The target is a bacterial 1-acyl-sn-glycerol-3-phosphate acyltransferase, an enzyme of phospholipid synthesis, and the binder is a nanobody of 114 residues.

Target sequence: MTLTSHIIVLLAKMFSGFTVRWVDCQPDTCQRIYFANHTSHLDAVVLWSALPHEIRSLTRPVAAKDYWTGSWFKEHIARSFNALLIDRKEIKVHKSPIDIMIRQMGDLYSLIVFPEGSRSAGEEMSDFKSGLYYLGKKRPDLELVPVYIENLNRILPRGEVLPVPLLSCITIGAPIFLETGEPKADFLRRARQAVLQLKEV

Starting nanobody sequence: QVQLVESGGGLVQAGGSLRLSCAASGSISYIYSMGWYRQAPGKQRELVAAIYGNGKIEYADSVKGRFTLSRDNAKNTVYLQMNSLKPEDTAVYYCNVDSDEDYWGQGTQVTVSS

A model of the two together, with the target as the first chain:
């Protein structure tokens, strides 16, 4: 695991050539929820790899199980990221993905989530789905940290090409919290704007 | 699509009781919350009670101790037992189900007379 993790980080740096900026936010091993825009199959790998080792070892990217359990290679990669795989078979009408995430993060792990729910098909960031709100409502103590990921795949249509080396710029911004009494729609709009404003930094 | 069937509203005297019911059907993968909101004339829609996926229930302060929310998971149905009703509880009550999109019922009128 540790050796495979170092190899993955090295390969990501060699092939995607990314820079990381922390704007009004300091790296910290404290439990956080990093939420980012999603336009590329590699976004989870790139963001996870960009975190300092101490933070990365305590951070779990959330991903769909069906994508990452198709082969031994994908399963090995997912284990190397310490990925939190959401099994659609475990999701029930009254057992949501949020319940699984809260249980799996416990008091130790930070999460990386993509509140758009899927990769954006266009150039504009989609509206955020409800999940981020319920994470903040369930754990109001946690810093919600906006992240903007800029990838070259904004030129290539989503899902129409194989993964290619990308230049990526990752901007990690000031934490936000769900405010007491804040309506869901207002919070999700504010969270989306927090990510969008990092594009210009 | 998710479909919501509401029932149980009506006219009742102060101090009386009503039970609201909302059944959710259709293509439901998961539910973050189910519950009831209300809107009195000239006022904003407000939360009355909600039950979350983990079974935790949240009540508005104005209804704590008088209203009880319950859920039948097998039927995807939520019930609001409203006891000790007051004239200020008069409103249109809307069922809400959040499954990444908000689904709303058509509303049922509850009128509490003096």
């Amino acid at each position: 695991m540790t050796l495979t993790s170092h190899i993955i980080v090295l390969l990501a740096k060699m092939f995607s050539g990314f820079t990381v900026r922390w704007v009004d936010c300091q790296p910290d091993t404290c439990q956080r929820i990093y939420f980012a825009n999603h336009t590329s199959h590699l976004d989870a790998v790139v963001l996870w790899s960009a975190l300092p080792h101490e933070i990365r070892s305590l951070t779990r990217p959330v991903a769909a199980k069906d994508y990452w359990t198709g082969s031994w290679f994908k399963e090995h990669i997912a284990r190397s990221f310490n990925a939190l795989l959401i099994d659609r078979k475990e999701i029930k009408v009254h057992k949501s993905p949020i319940d699984i995430m809260i249980r799996q993060m416990g008091d130790l792990y930070s999460l990386i989530v993509f509140p758009e729910g899927s990769r954006s098909a266009g150039e504009e960031m989609s509206d955020f789905k409800s999940g981020l709100y319920y994470l903040g409502k369930k754990r109001p103590d946690l810093e919600l940290v906006p992240v903007y990921i800029e990838n070259l795949n904004r030129i290539l249509p989503r899902g129409e090409v194989l993964p290619v080396p990308l230049l990526s710029c990752i901007t990690i911004g000031a934490p936000i919290f769900l405010e007491t009494g804040e309506p869901k729609a207002d919070f999700l709009r504010r969270a989306r704007q927090a990510v969008l404003q990092l594009k210009e930094v | 699509q998710v479909q919501l069937v509401e029932s149980g509203g009506g006219l009742v005297q102060a101090g009386g009781s009503l039970r609201l019911s909302c059944a959710a059907s259709g293509s439901i993968s998961y539910i973050y919350s189910m519950g009831w909101y209300r809107q009195a004339p000239g006022k904003q829609r407000e939360l009355v009670a909600a039950i979350y996926g983990n079974g935790k229930i949240e009540y508005a302060d104005s209804v704590k101790g008088r209203f009880t929310l319950s859920r039948d998971n097998a039927k995807n149905t939520v019930y609001l037992q409203m006891n000790s009703l007051k004239p200020e509880d008069t409103a249109v009550y809307y069922c809400n189900v959040d499954s990444d999109e908000d689904y709303w019922g058509q509303g049922t009128q509850v009128t509490v007379s003096s």

The site comprises a target loop running from I91 to S96 and nearby helical residues, among them P97, I98, D99, S130, G131, Y134, K137, K138 and K184. Numbering is sequential along each chain and follows no antibody scheme. All structures and binding effects described here are computed, and none has been measured. Each step is compared with the working design, the best one up to that point.

## Step 1: N54→Y

Binder N54, in CDR2, only grazes target D99 and K138. With N54→Y, predicted affinity decreases, and the starting sequence remains the working design. The tyrosine packs on D99, but the pose shifts, and binder Y30, I31 and N73 lose their packing on target I91, V93 and H94, respectively. The new contact probably does not make up for this looser hold on the loop.

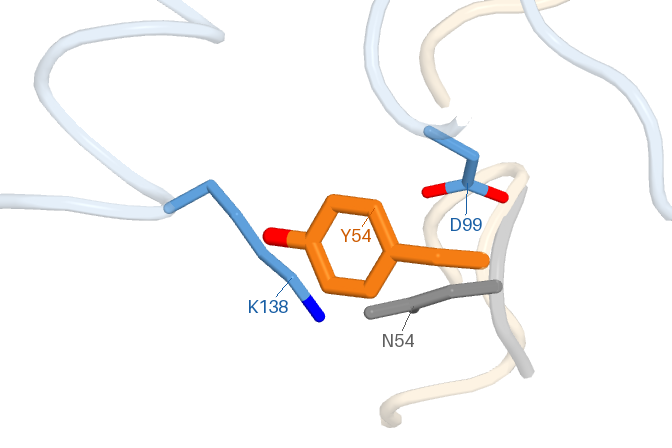
Binder N54→Y beside target D99 and K138, with the old side chain in gray, the new one in orange and target residues in blue. The close-ups each come from a single predicted structure, whose polar contacts are dashed; the text counts only contacts that most of the models share.

## Step 2: D98→S and D102→S

Both replacements remove a negative charge from CDR3. Binder D98 hydrogen-bonds to target S130 and Y134, packs on Y134 and K184, and shares salt bridging to K184 with binder D102. The predicted effect is strongly negative, and the pair is dropped. No reliable pose emerges. Loss of the charge pairing with K184 is a likely cause, though the share of each aspartate is unknown.

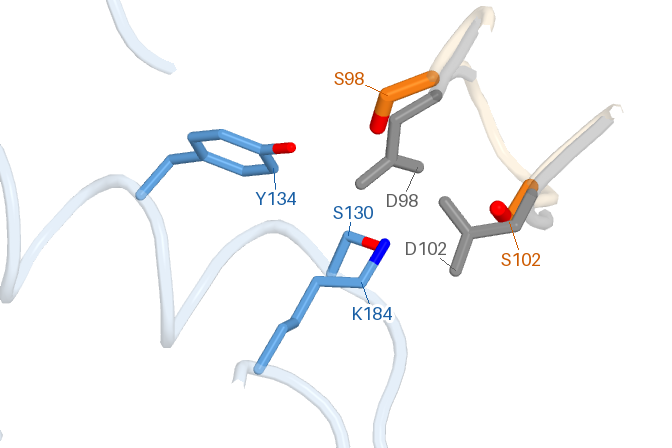
Binder D98→S and D102→S laid onto the earlier design's pose, with target S130, Y134 and K184.

## Step 3: Y30→F

Binder Y30, in CDR1, packs on target I91, S96 and P97. Y30→F, which removes only the hydroxyl, comes out ahead in the prediction and enters the working design. Phenylalanine retains these contacts and adds V93. A less polar ring presumably suits this largely hydrophobic patch, where the hydroxyl had no evident hydrogen-bond partner.

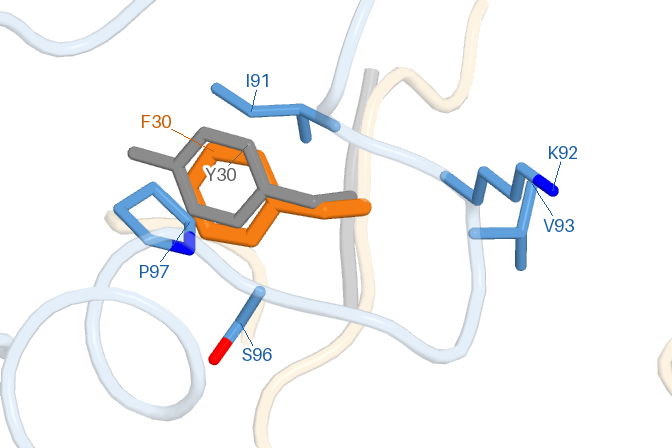
Binder Y30→F with target I91, K92, V93, S96 and P97.

## Step 4: S29→G and D98→N

Binder S29, in CDR1, brushes target I91, K92 and V93, while D98 in CDR3 engages S130, Y134 and K184. Together, S29→G and D98→N are predicted to be very harmful and are not kept. The variant cannot be placed on the target with confidence. Asparagine resembles aspartate in shape but cannot form a salt bridge, which may explain the result, although glycine could also loosen CDR1.

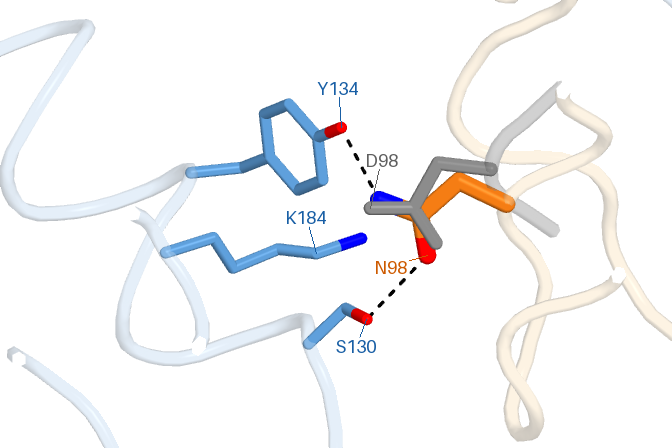
Binder D98→N with target S130, Y134 and K184.

## Step 5: Y32→F and D98→E

Binder Y32, in CDR1, packs on target S96, I98, S130, G131 and Y134, next to the area where D98 meets S130, Y134 and K184. With Y32→F and D98→E, predicted affinity decreases sharply, so the working design stands. The modelled pose is too uncertain to interpret. Both the ring and the charge are conserved, so the tyrosine hydroxyl, the exact reach of the aspartate, or both may matter.

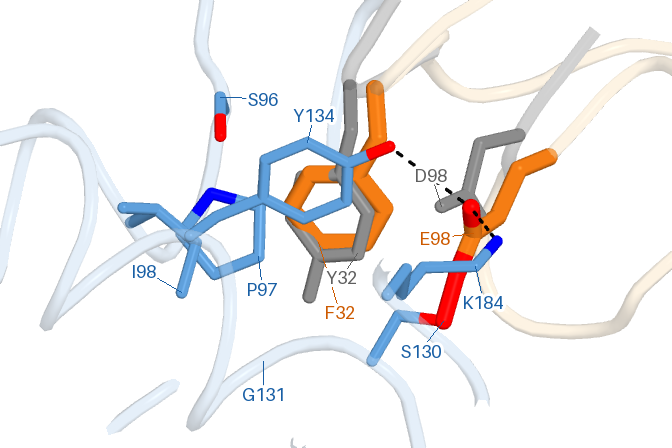
Binder Y32→F and D98→E with target S96, P97, I98, S130, G131, Y134 and K184.

## Step 6: F30→V and E101→Q

Binder F30 rests on target I91, V93, S96 and P97, whereas E101 in CDR3 makes only marginal contact with K129. The combination of F30→V and E101→Q comes out far behind in the prediction and is discarded. It yields no dependable pose. Valine is probably too short to cover the patch under the ring, but the lost charge at position 101 may contribute.

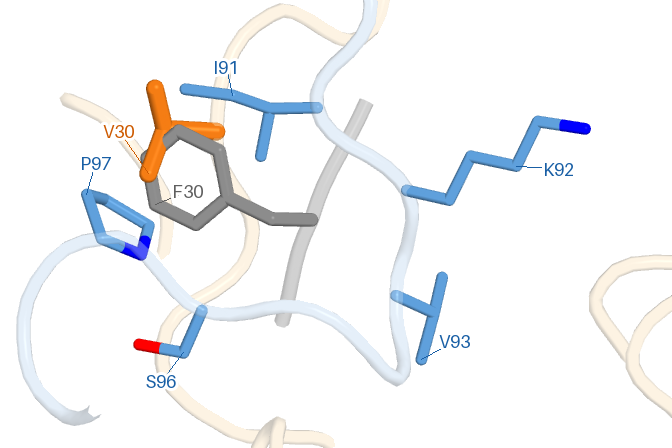
Binder F30→V with target I91, K92, V93, S96 and P97.

## Step 7: G53→S and N54→D

These CDR2 neighbours make little contact, with binder G53 just reaching target H94 and N54 just reaching K138. The predicted effect of G53→S with N54→D is positive, and both are carried forward. S53 now hydrogen-bonds to target D99, and D54 forms a salt bridge with K138. Either new polar interaction could account for the gain.

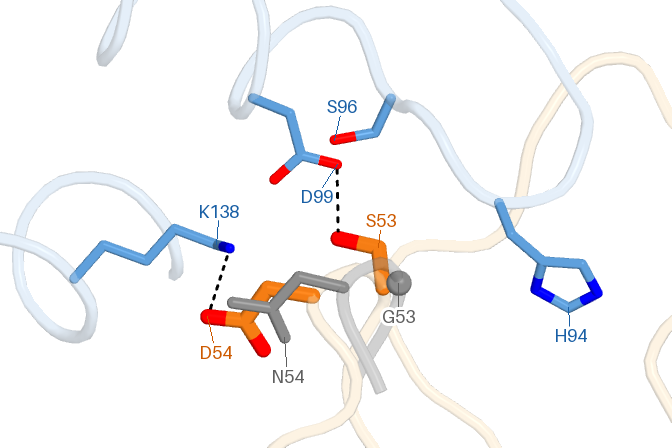
Binder G53→S and N54→D with target H94, S96, D99 and K138.

## Step 8: S33→V and D102→W

Binder S33, in CDR1, packs against and hydrogen-bonds to target Y134, and D102 in CDR3 pairs with K184. Predicted affinity decreases steeply with S33→V and D102→W, and neither is retained. No convincing arrangement of the complex is found. Valine cannot supply the serine's hydrogen bond, nor tryptophan the salt bridge, so either loss may be responsible.

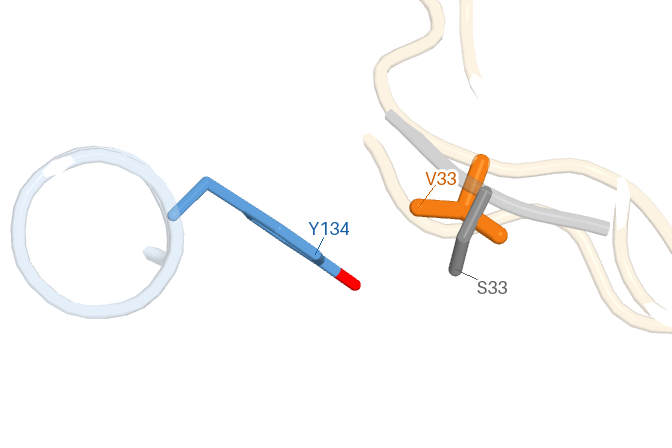
Binder S33→V with target Y134.

## Step 9: K56→D

Binder K56, in CDR2, has no persistent contact with the target. The charge reversal K56→D is predicted to be helpful and joins the working design. D56 forms a salt bridge with target K138, and binder S53 gains a hydrogen bond to S96, although binder D54 now lies close to the like-charged target D99. An acid probably suits the neighbourhood of target K137 and K138 better than another lysine does.

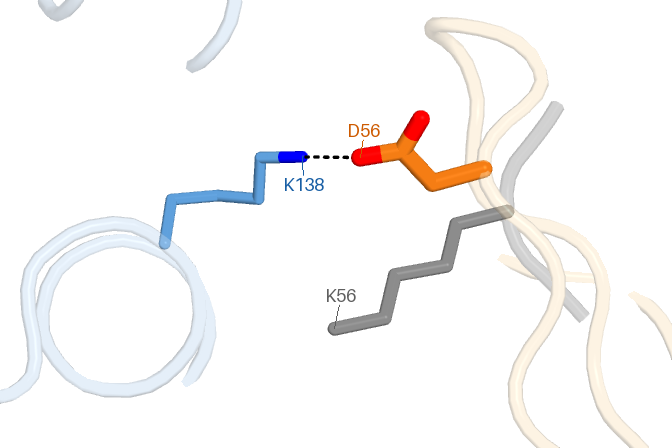
Binder K56→D with target K138.

## Step 10: I31→T and D54→W

Binder I31, in CDR1, packs on target V93 and shares a backbone hydrogen bond with it. D54, in CDR2, packs on and pairs with K138 while sitting near D99. With I31→T and D54→W, predicted affinity increases, and both replacements are adopted.

T31 makes backbone-to-backbone hydrogen bonds with target V93 and K95, and its hydroxyl also bonds to the V93 backbone. W54 packs on target I98, Y134, K137 and K138 and makes a backbone hydrogen bond to D99. Elsewhere, binder F30 trades I91 for R88, and S53 gains packing and a backbone hydrogen bond with K95. The D56 salt bridge to K138 and the hydrogen bond from framework N76 to target H94 are lost. Closer pairing with the loop, broader packing and relief of repulsion near D99 plausibly outweigh these losses, but the two replacements cannot be credited separately.

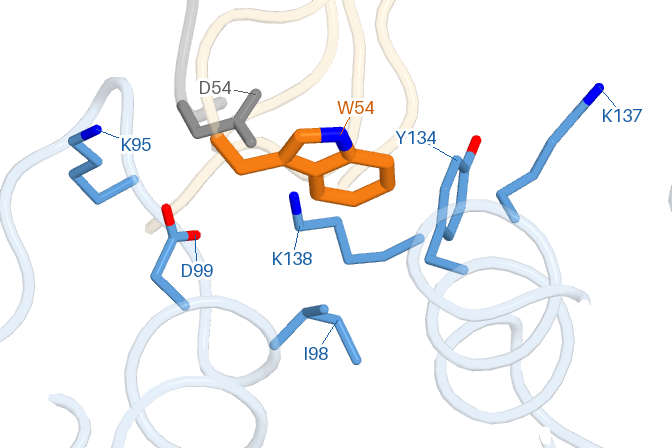
Binder D54→W with target K95, I98, D99, Y134, K137 and K138.

## Step 11: Y32→R and S33→G

In CDR1, binder Y32 spans target S96, I98, S130, G131 and Y134, and S33 hydrogen-bonds to Y134. Y32→R with S33→G has a large negative predicted effect, leaving the working design as it was. The variant settles into no trustworthy pose. Removing both the ring and the adjacent hydroxyl probably undermines the contact around Y134.

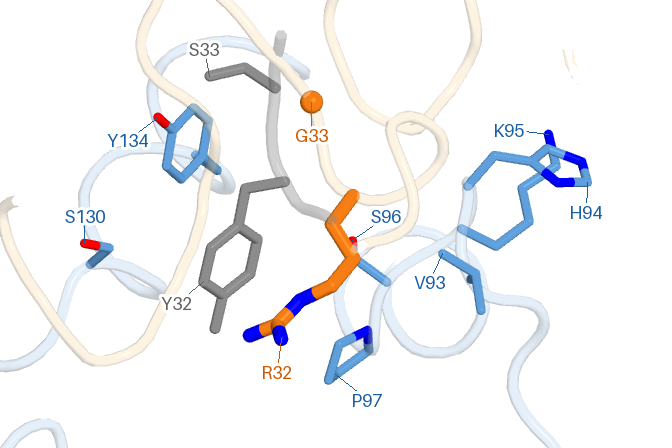
Binder Y32→R and S33→G laid onto the earlier design's pose, with target V93, H94, K95, S96, P97, S130 and Y134.

## Step 12: Y32→R

Here Y32→R is made alone, replacing the ring that packs between target S96 and Y134 while binder S33 stays in place. It is predicted to be severely harmful and is rejected. The pose is again unresolved, so the arginine suffices for a loss like that in step 11. A flexible, positive side chain is likely a poor substitute for tyrosine among these uncharged residues.

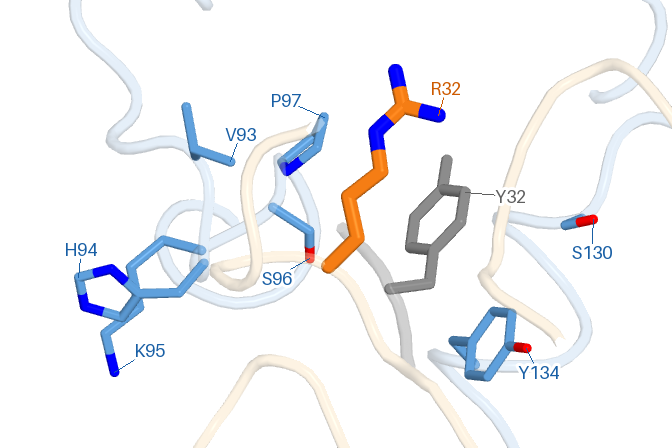
Binder Y32→R laid onto the earlier design's pose, with target V93, H94, K95, S96, P97, S130 and Y134.

## Step 13: D56→E

Binder D56, in CDR2, now only skims target K138. D56→E is predicted to be harmless but brings no clear gain, so aspartate stays. Glutamate finds no lasting contact with the target. With the salt bridge already gone, the length of this acid seems to matter little.

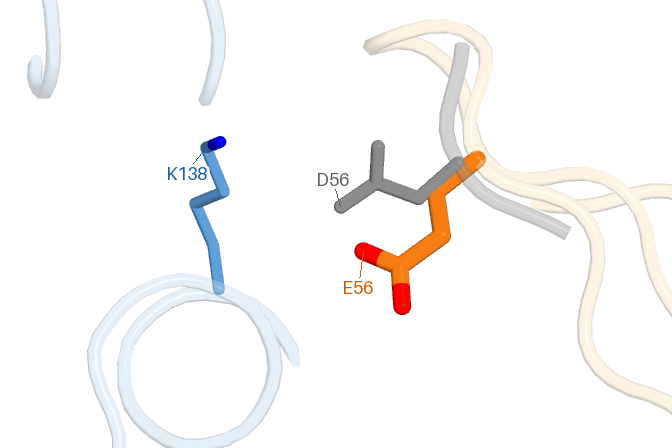
Binder D56→E with target K138.

## Step 14: F30→L and Y52→F

Binder F30, in CDR1, packs on target R88, S96 and P97, and Y52, in CDR2, on Y134 and K137. The variant with F30→L and Y52→F comes out far behind in the prediction and is set aside. F52 preserves the tyrosine's packing, but L30 holds only P97. Binder T31 loses its hydrogen bonds to target V93 and K95, while framework N76 gains packing on V93. This suggests that the ring at position 30 helps seat CDR1 against the loop, though a role for the Y52 hydroxyl is not excluded.

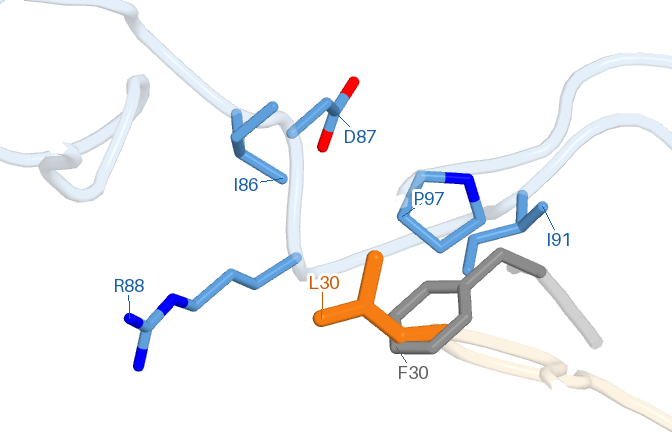
Binder F30→L, with the old binder laid onto the new pose, beside target I86, D87, R88, I91 and P97.

## Step 15: W54→E and E58→D

Binder W54 covers target I98, Y134, K137 and K138 and makes a backbone hydrogen bond to D99, while E58, also in CDR2, forms a salt bridge with K137. Under W54→E and E58→D, predicted affinity decreases greatly, and the pair is not adopted. D58 keeps the salt bridge, but E54 gives up the tryptophan's contacts and presses against the like-charged D99. Binder S53 loses its backbone hydrogen bond to K95, and F30 regains I91. Lost packing and repulsion at position 54 are the likelier causes, although that replacement is not isolated.

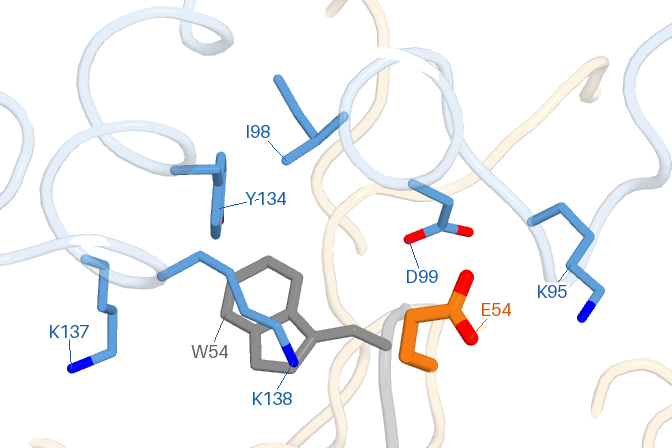
Binder W54→E with target K95, I98, D99, Y134, K137 and K138.

## Final design and target preferences

The best design overall is that of step 10, carrying Y30→F, I31→T, G53→S, N54→W and K56→D. It comes out far ahead of the start in the prediction, and its interface is modelled with confidence.

Final nanobody sequence: QVQLVESGGGLVQAGGSLRLSCAASGSISFTYSMGWYRQAPGKQRELVAAIYSWGDIEYADSVKGRFTLSRDNAKNTVYLQMNSLKPEDTAVYYCNVDSDEDYWGQGTQVTVSS

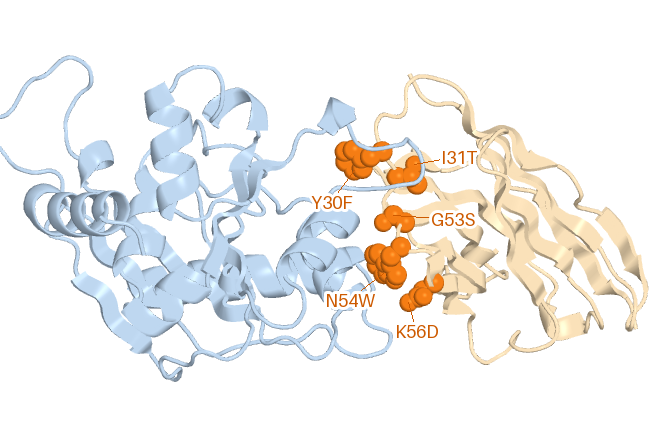
The final complex, with the target in pale blue, the binder in pale orange and side chains that differ from the start as orange spheres.

Along the target loop, the predictions favor a nonpolar aromatic ring at binder position 30, against S96 and P97, and a threonine at 31 that hydrogen-bonds to the target backbone. Binder I28 and framework N73 add packing on V93 and H94. Around target Y134, they favor tyrosine at 32, serine at 33 and a ring at 52. In CDR2, the preferred design has serine at 53 for hydrogen bonds to S96 and D99, and tryptophan at 54 over I98, Y134, K137 and K138. Acids complement the target's lysines, with binder E58 facing K137 and binder D98 and D102 facing K184. At 56, aspartate is favored over lysine, and glutamate does about as well as aspartate.

The clearest replacements to avoid, each predicted to be harmful on its own, are arginine at 32 and tyrosine at 54, the latter showing that a ring alone does not suffice there. The predictions also disfavor smaller aliphatic residues at 30, glutamate in place of W54, and changes to S33, D98 or D102, though this evidence comes only from paired replacements.